Designing a nanobody against a plant pentapeptide repeat protein

The chemical problem at this site was how to cover a largely polar surface. The target, a pentapeptide repeat-containing protein from Mesangiospermae, presented mostly loops, with acidic and basic side chains lying among a few hydrophobic ones. Burying polar groups costs them their water, so a binder generally has to supply replacement partners.

Target sequence: QGADLSDADLRNADFSLANVTKVNLTNANLEGALVTGNTSFKGSNIYGADFTDVPLRDDQRDYLCKIADGVNTTTGNATKETLFCK

Starting nanobody (VHH): QVQLVESGGGLVQAGGSLRLSCAASGSTGPFLSMGWYRQAPGKQREVVATSFLNGLTRYADSVKGRFTISRDNDKNTVDLQMNNLKPEDTADYYCRARPLGMRPDEPPYWGQGTQVTVSS

Structure prediction before any mutation:
């Protein structure tokens, strides 16, 4: 919460009990991170974040897709594509 | 070591159907995700569908309504039912599986691929 995790390698991290609000996730690699419906991303910066293989609920994905932008500087994956945004 | 083995690829006429299957050996799971990617000649590998342990499924827009992913957690298999196939679906199809609790530096597992060719 409130942390600066820009460019962080968060692959396979367990966020199931974590509060991810107002966190800087710019260009973070979240591939395979574990989240639940209790995990909130409100207020977080996800520009260039990679959400590949993150099990997001529809409401979580819809929220993130509204603010998704950028391409991850390490993986080369577009944030919108990793979230399956339309 | 986990091995993923794909089956079900082949040559099919446009409008036809194929069912791909992938079985994981060497591990009893659980897998956070199991899914399918594809790579056409000269193109980058792209995600087709992903099935998550919690029952969520996701599909690329290009295959929504035509492809259905399903998994059997007891057998550690993931299948892709491909209906109404189009020539643009021609590609090598790869199974991908991610065990729950992987360390950050561990890559997910990939199969060797199965070729799907859709003729017009």
């Amino acid at each position: 919460q409130g942390a600066d995790l820009s460019d962080a390698d968060l692959r396979n991290a367990d966020f199931s009990l974590a509060n991810v609000t107002k966190v800087n996730l710019t260009n973070a690699n979240l591939e395979g991170a574990l989240v639940t419906g209790n995990t909130s991303f409100k207020g977080s910066n996800i520009y260039g974040a990679d959400f590949t293989d993150v099990p997001l609920r529809d409401d979580q994905r819809d929220y993130l897709c509204k603010i998704a932008d950028g391409v991850n500087t390490t993986t080369g994956n577009a944030t919108k594509e990793t979230l399956f945004c339309k | 070591q986990v091995q993923l083995v794909e089956s079900g690829g082949g040559l099919v006429q446009a409008g036809g159907s194929l069912r791909l299957s992938c079985a994981a050996s060497g591990s009893t799971g659980p897998f956070l995700s199991m899914g399918w990617y594809r790579q056409a000649p000269g193109k980058q590998r792209e995600v087709v569908a992903t099935s998550f342990l919690n029952g969520l499924t996701r599909y690329a827009d290009s295959v929504k309504g035509r492809f259905t992913i399903s998994r059997d957690n007891d057998k550690n298999t993931v299948d892709l039912q491909m209906n109404n196939l189009k020539p643009e679906d021609t590609a090598d199809y790869y199974c991908r599986a991610r065990p729950l609790g992987m360390r950050p530096d561990e890559p997910p597992y990939w199969g060797q691929g199965t070729q799907v060719t859709v003729s017009s």

Every structure and outcome here came from computational prediction, and none was measured in a lab. Numbering runs sequentially along each chain and follows no antibody scheme. All swaps were in the nanobody, and each variant was built on and compared with the current lead, initially the starting design.

1. The first variant combined p.Leu32Tyr and p.Ser33Pro in CDR1. Leu32 had rested against target Gly32 and Pro55, and Ser33 had hydrogen-bonded to target Asp53. The pair was predicted to bind worse. No reliable pose emerged, but added bulk or proline's backbone restriction could have disturbed the loop.

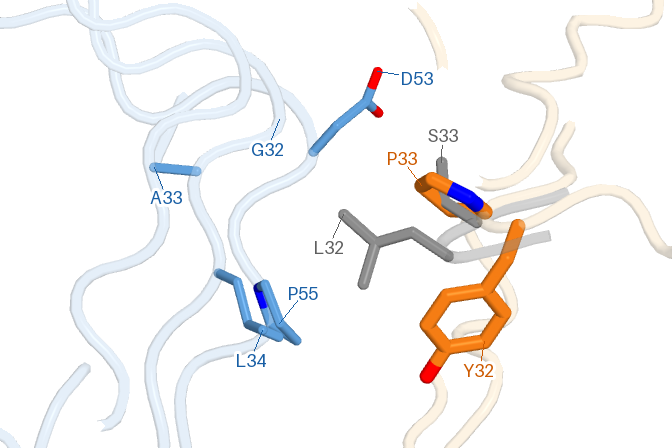
The p.Leu32Tyr and p.Ser33Pro swaps near target Gly32, Asp53 and Pro55, with old side chains gray, new ones orange and target residues blue. Throughout, dashed lines are the polar contacts of just the one model drawn; the text follows the consensus of the predictions, so the two can differ.

2. Next came p.Ser33Thr with p.Asn54Asp and p.Arg58Lys in CDR2. Ser33 had bonded to target Asp53, and Asn54 had grazed target Pro55. Arg58 had hydrogen-bonded to the target's Leu56 backbone, paired with its Asp58 and lain against its Phe84 and like-charged Arg61. The calculation disfavored this variant. Its placement was uncertain, leaving the cause unresolved.

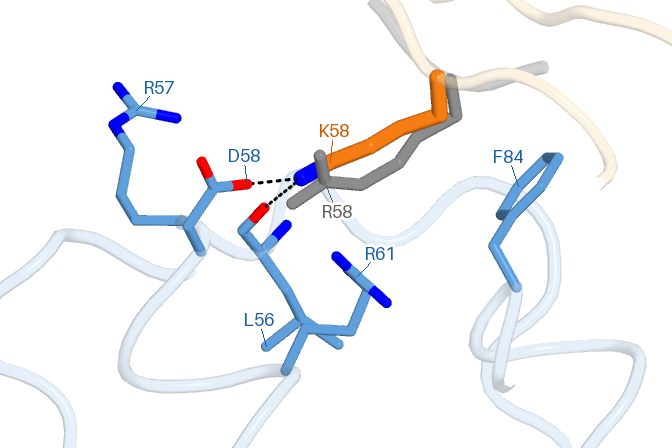
The p.Arg58Lys swap beside target Leu56, Asp58, Arg61 and Phe84.

3. This variant joined p.Leu32His to p.Arg98Gln in CDR3. Leu32 had touched target Gly32 and Pro55, while Arg98 had formed salt bridges with target Glu31 and Asp53 and a hydrogen bond with target Asn12. The predicted loss was large. There was no dependable pose, though removing a positive charge from an acidic patch was a plausible cause.

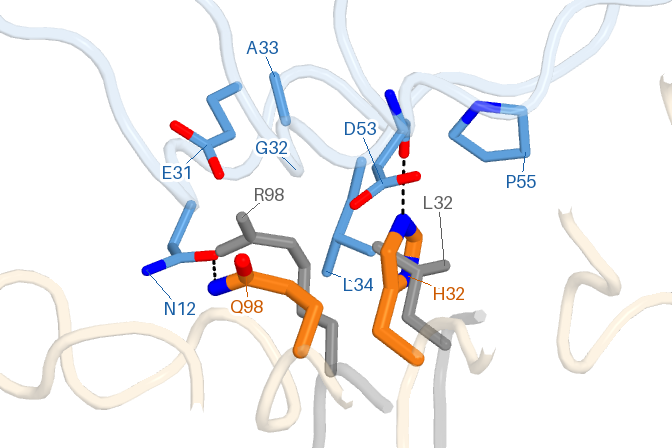
The p.Arg98Gln and p.Leu32His swaps with target Asn12, Glu31, Gly32 and Asp53.

4. Further along CDR3 came p.Met102Leu and p.Asp105Gly. Met102 had met target Asn12 through packing and a backbone hydrogen bond, whereas Asp105 had only brushed target Arg11. The variant was predicted to bind better and became the current lead. Leu102 kept the packing alone, and Gly105 made backbone hydrogen bonds to Arg11, including to its main chain. The binder's Glu106 backbone gained a bond to Asn12, while its Pro104 lost one to Arg11. Glycine's flexibility may have let the loop settle closer, although neither swap was tested alone.

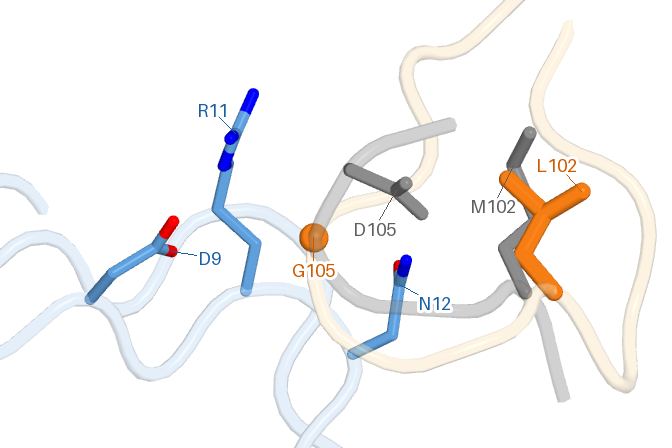
The p.Asp105Gly and p.Met102Leu swaps near target Asp9, Arg11 and Asn12.

5. The single swap p.Leu102Gln put an amide where leucine had leaned on target Asn12. The modelled interaction was essentially unchanged, and leucine stayed. Gln102 made the same contact, suggesting that it did not require a hydrophobic side chain.

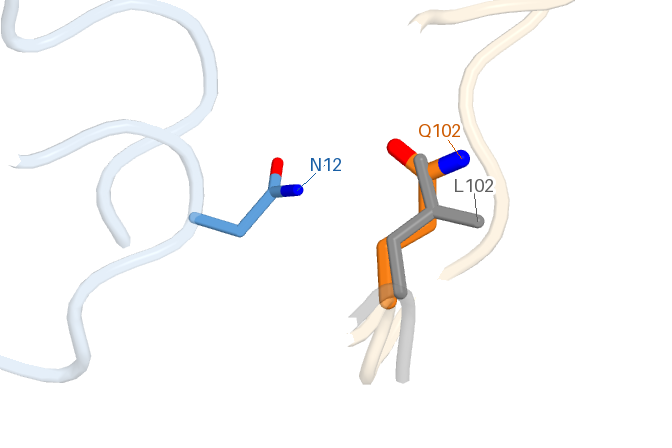
The p.Leu102Gln swap next to target Asn12.

6. The swaps p.Arg58Met and p.Arg103Phe replaced the arginine bonded to target Leu56 and Asp58 and a CDR3 arginine whose backbone bonded to target Asn12. The modelled interaction got weaker. Phe103 preserved the backbone bond, and Met58 still touched target Arg61 and Phe84 but lacked the hydrogen bond and salt bridge. That made position 58 the likelier cause.

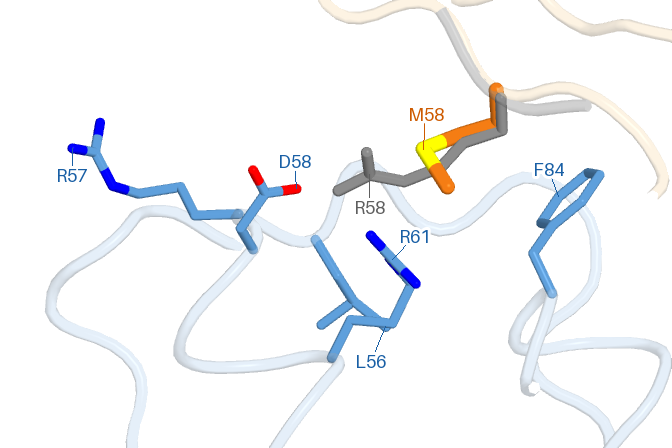
The p.Arg58Met swap among target Leu56, Asp58, Arg61 and Phe84.

7. With p.Gly105Ser, a small side chain appeared where glycine's backbone had bonded to target Arg11. The prediction was about level, so glycine remained. Ser105 retained the bond between main chains and traded the other Arg11 bond for one to target Asp9, perhaps an even exchange.

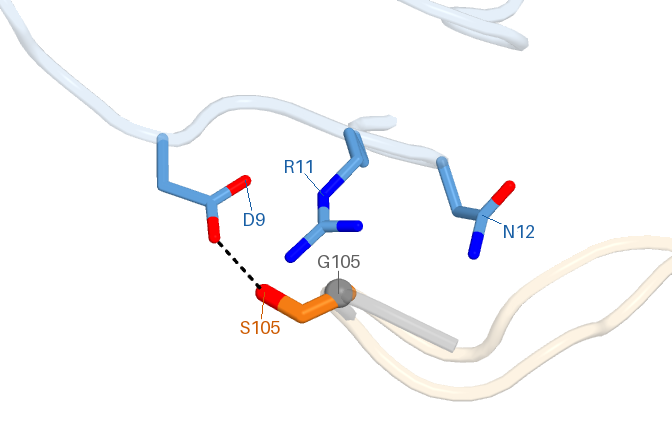
The p.Gly105Ser swap with target Asp9, Arg11 and Asn12.

8. Every CDR changed in the combination of p.Leu32Asn, p.Phe52Met and p.Gly105Ala. Leu32 had contacted target Gly32, Phe52 had covered target Asp53, Val54 and Pro55, and Gly105 had bonded to target Arg11. The result was inferior by the score. Asn32 hardly reached the target, Met52 touched only Asp53, and Ala105 kept just the bond between main chains. Thinner contact at any of these sites could have been responsible.

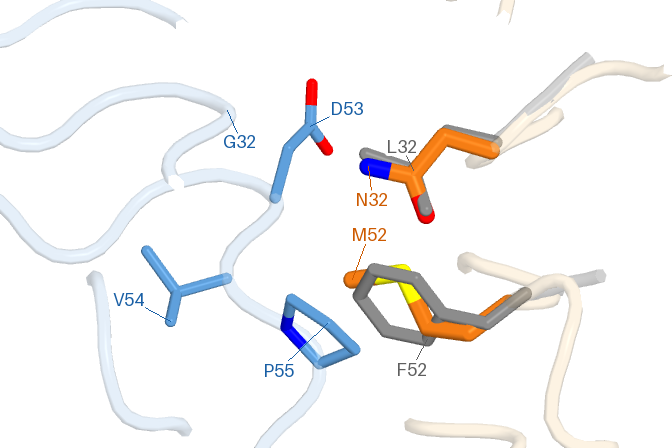
The p.Phe52Met and p.Leu32Asn swaps by target Gly32, Asp53, Val54 and Pro55.

9. Here p.Arg98Asn accompanied the reversions p.Leu102Met and p.Gly105Asp. Arg98 had paired with target Glu31 and Asp53, while Leu102 and Gly105 had engaged target Asn12 and Arg11. This brought a predicted loss. Asn98 offered the acids hydrogen bonds in place of salt bridges, and Met102 and Asp105 made no lasting contact. Binder Ser33 gained packing against Asp53, but binder Glu106 lost its Asn12 bond. Lost charge pairing and a looser CDR3 may both have contributed.

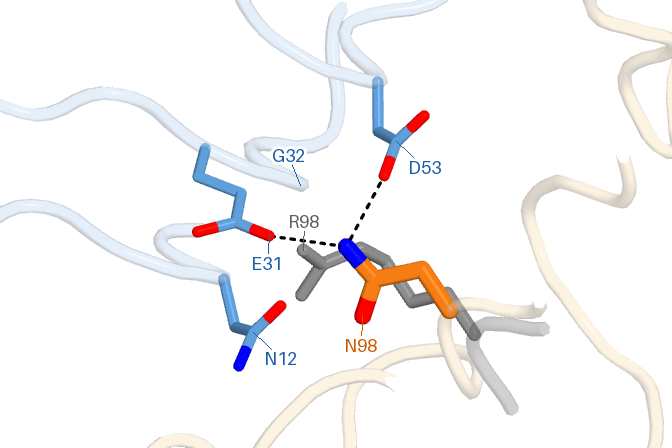
The p.Arg98Asn swap facing target Asn12, Glu31, Gly32 and Asp53.

10. The pair p.Phe52Tyr and p.Gly105Asn altered the ring lying over target Asp53, Val54 and Pro55 and the glycine bonded to target Arg11. It was predicted to bind worse. Tyr52 kept the ring's contacts, whereas Asn105 merely skimmed Arg11. This pointed toward position 105, without excluding a cost from the new hydroxyl.

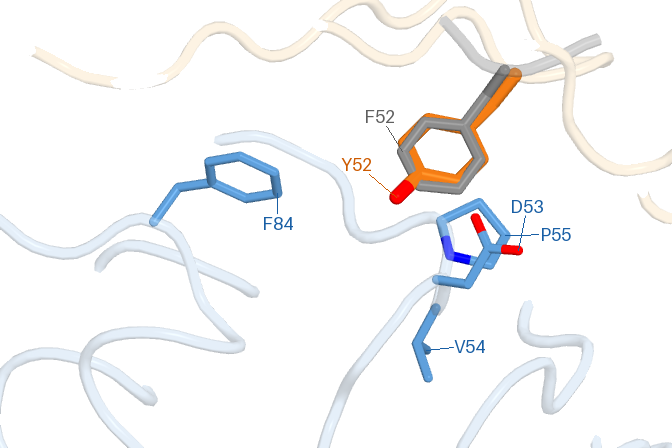
The p.Phe52Tyr swap with target Asp53, Val54, Pro55 and Phe84.

11. On its own, p.Arg58Lys changed the side chain spanning target Leu56, Asp58, Arg61 and Phe84. The modelled interaction weakened. Lysine kept the salt bridge and Phe84 contact but lost the Leu56 backbone bond and the packing against Arg61, whose like charge stayed close. Binder Arg98 also lost packing against target Asp53. Charge alone apparently could not replace arginine's flat, hydrogen-bonding guanidinium group.

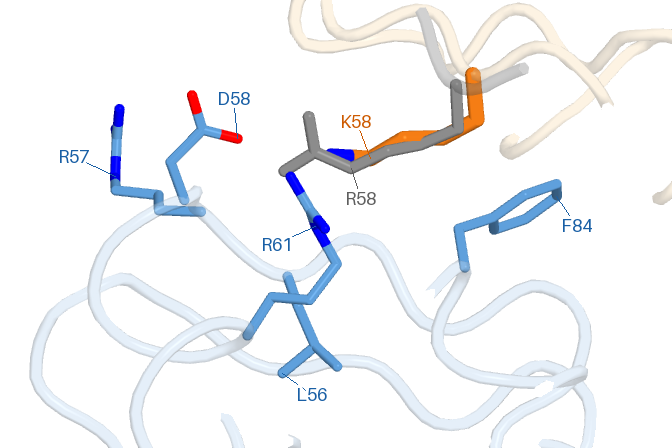
The p.Arg58Lys swap near target Leu56, Asp58, Arg61 and Phe84.

12. Another variant carried p.Thr50Val, p.Arg96Lys and p.Leu102Trp. Thr50 in CDR2 had grazed target Asp53 and Phe84, Arg96 in CDR3 had paired with target Glu31 and Asp53, and Leu102 had touched target Asn12. The calculation found little difference, and the current lead stood. Val50 stayed peripheral, Lys96 paired only with Asp53, and Trp102 still met Asn12. Binder Leu100 gained contact with target Leu34, possibly offsetting the missing salt bridge and a lost bond from binder Ser33 to Asp53.

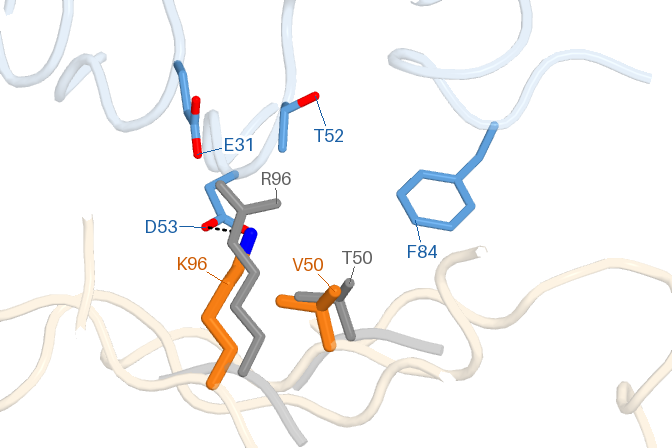
The p.Arg96Lys and p.Thr50Val swaps beside target Glu31, Asp53 and Phe84.

13. The swaps p.Ser33Asp, p.Arg58Phe and p.Pro104Glu came together. Ser33 had bonded to target Asp53, Arg58 to target Leu56 and Asp58, and Pro104 had lightly touched target Arg11 and Asn12. The variant was predicted to bind far worse. It could not be placed reliably, but repulsion between Asp33 and target Asp53 and the removal of arginine's polar bonds were reasonable suspects.

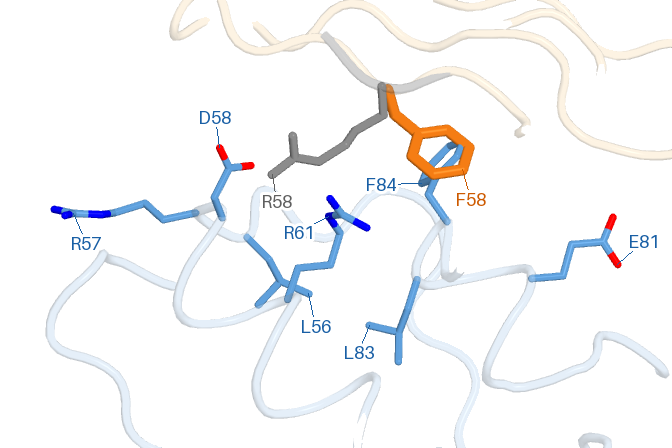
The p.Arg58Phe swap, overlaid on the earlier design's pose, with target Leu56, Asp58, Arg61 and Phe84.

14. With p.Leu102Arg, a positive charge replaced the leucine against target Asn12. The calculation disfavored it. Arg102 still touched Asn12, while binder Leu56 lost contact with target Pro55. The local contacts did not explain the result, though glutamine's tolerance here suggested that charge might matter.

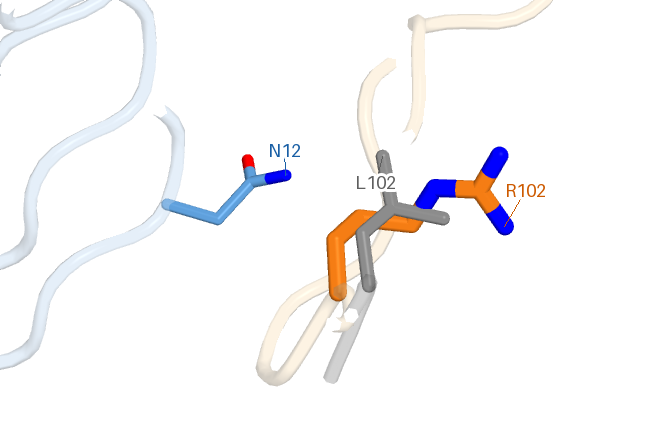
The p.Leu102Arg swap beside target Asn12.

15. Tested alone, p.Asn54Asp made an acid of the CDR2 amide that had brushed target Pro55. It gave a predicted gain and was carried into the current lead. Asp54 had no persistent target contact, so the contacts left the gain unexplained. In hindsight, the loss in variant 2 probably came from its other swaps.

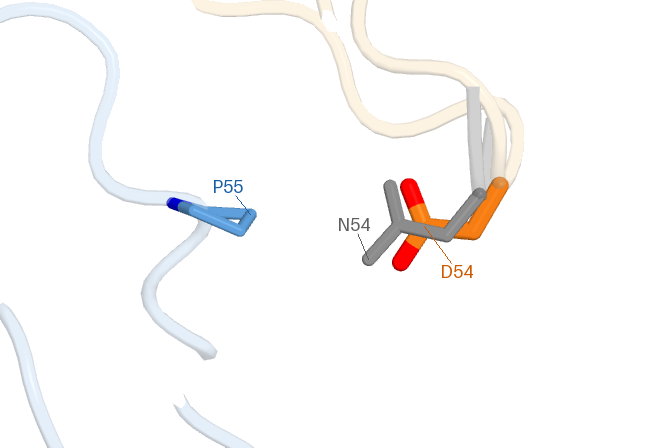
The p.Asn54Asp swap and target Pro55.

16. Then came p.Ser33Ala, p.Phe52Leu and p.Leu56Ile. Ser33 had hydrogen-bonded to target Asp53, Phe52 had covered target Asp53 through Pro55, and binder Leu56 had rested on that proline. The variant was superior by the score and became the current lead. Ala33 lay against Asp53, Leu52 against Asp53 and Pro55, and Ile56 against Pro55. Binder Leu32 and Leu53 also gained contact with Asp53 and Pro55, respectively. Smaller side chains may have let their neighbors close in, but no swap could be credited individually.

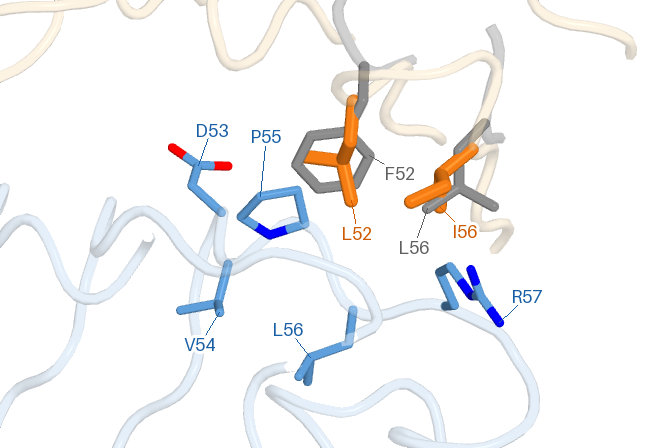
The p.Phe52Leu and p.Leu56Ile swaps along target Asp53, Val54 and Pro55.

17. The combination of p.Thr50Ala, p.Ile56Trp and p.Gly105Gln followed. Thr50 had skirted target Asp53 and Phe84, Ile56 had sat on target Pro55, and Gly105 had bonded to target Arg11. The modelled interaction became much weaker. With no trustworthy pose, crowding by tryptophan and disruption of CDR3 remained only possibilities.

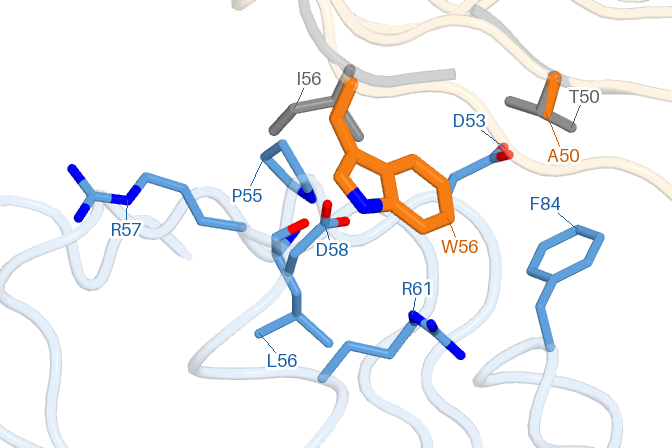
The p.Ile56Trp and p.Thr50Ala swaps, overlaid on the earlier design's pose, with target Asp53, Pro55 and Phe84.

18. This variant paired p.Tyr59Trp in CDR2 with p.Gly105Asn. Tyr59 had just reached target Phe84, and Gly105 had held target Arg11 through its backbone. The result was a predicted loss. Trp59 remained marginal, and Asn105 hydrogen-bonded to Arg11 but lacked the bond between main chains. As in variant 10, losing that bond was the likelier explanation.

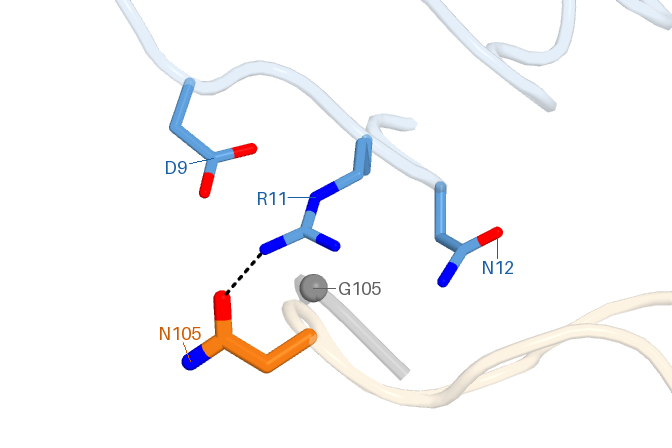
The p.Gly105Asn swap near target Asp9, Arg11 and Asn12.

The best design overall was variant 16, carrying p.Ser33Ala, p.Phe52Leu, p.Asn54Asp, p.Leu56Ile, p.Met102Leu and p.Asp105Gly. It was predicted to bind far better than the starting nanobody, with a confidently modelled interface.

Final sequence: QVQLVESGGGLVQAGGSLRLSCAASGSTGPFLAMGWYRQAPGKQREVVATSLLDGITRYADSVKGRFTISRDNDKNTVDLQMNNLKPEDTADYYCRARPLGLRPGEPPYWGQGTQVTVSS

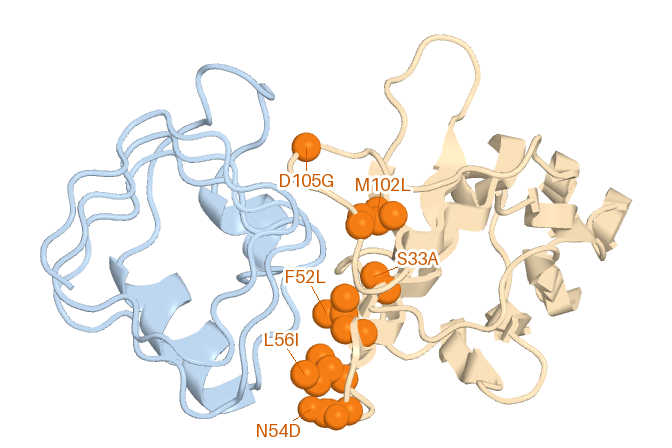
The whole final complex, with the target pale blue, the binder pale orange and side chains that differ from the start as orange spheres.

Taken together, the predictions favored positive side chains at binder positions 96 and 98, facing target Glu31 and Asp53. Lysine was tolerated at 96 in one combination, while both variants that neutralized 98 fared worse, albeit alongside other swaps. At binder position 58 they favored arginine specifically, which combined a salt bridge, a hydrogen bond to the target backbone and packing against target Phe84, a residue also touched by framework Val47.

Around target Asp53 and Pro55, the favored surface was aliphatic, made of binder Leu32, Ala33, Leu52, Leu53 and Ile56, with Asp54 preferred nearby for unclear reasons. Along target Arg11 and Asn12, the hydrogen bonds came largely from the CDR3 backbone at 103, 105 and 106. Glycine or serine suited 105, and leucine or glutamine suited 102.

The clearest things to avoid, by these predictions, were lysine at binder position 58 and arginine at 102. Combined swaps also argued, less directly, against proline or aspartate at 33, tryptophan at 56 and side chains larger than serine at 105.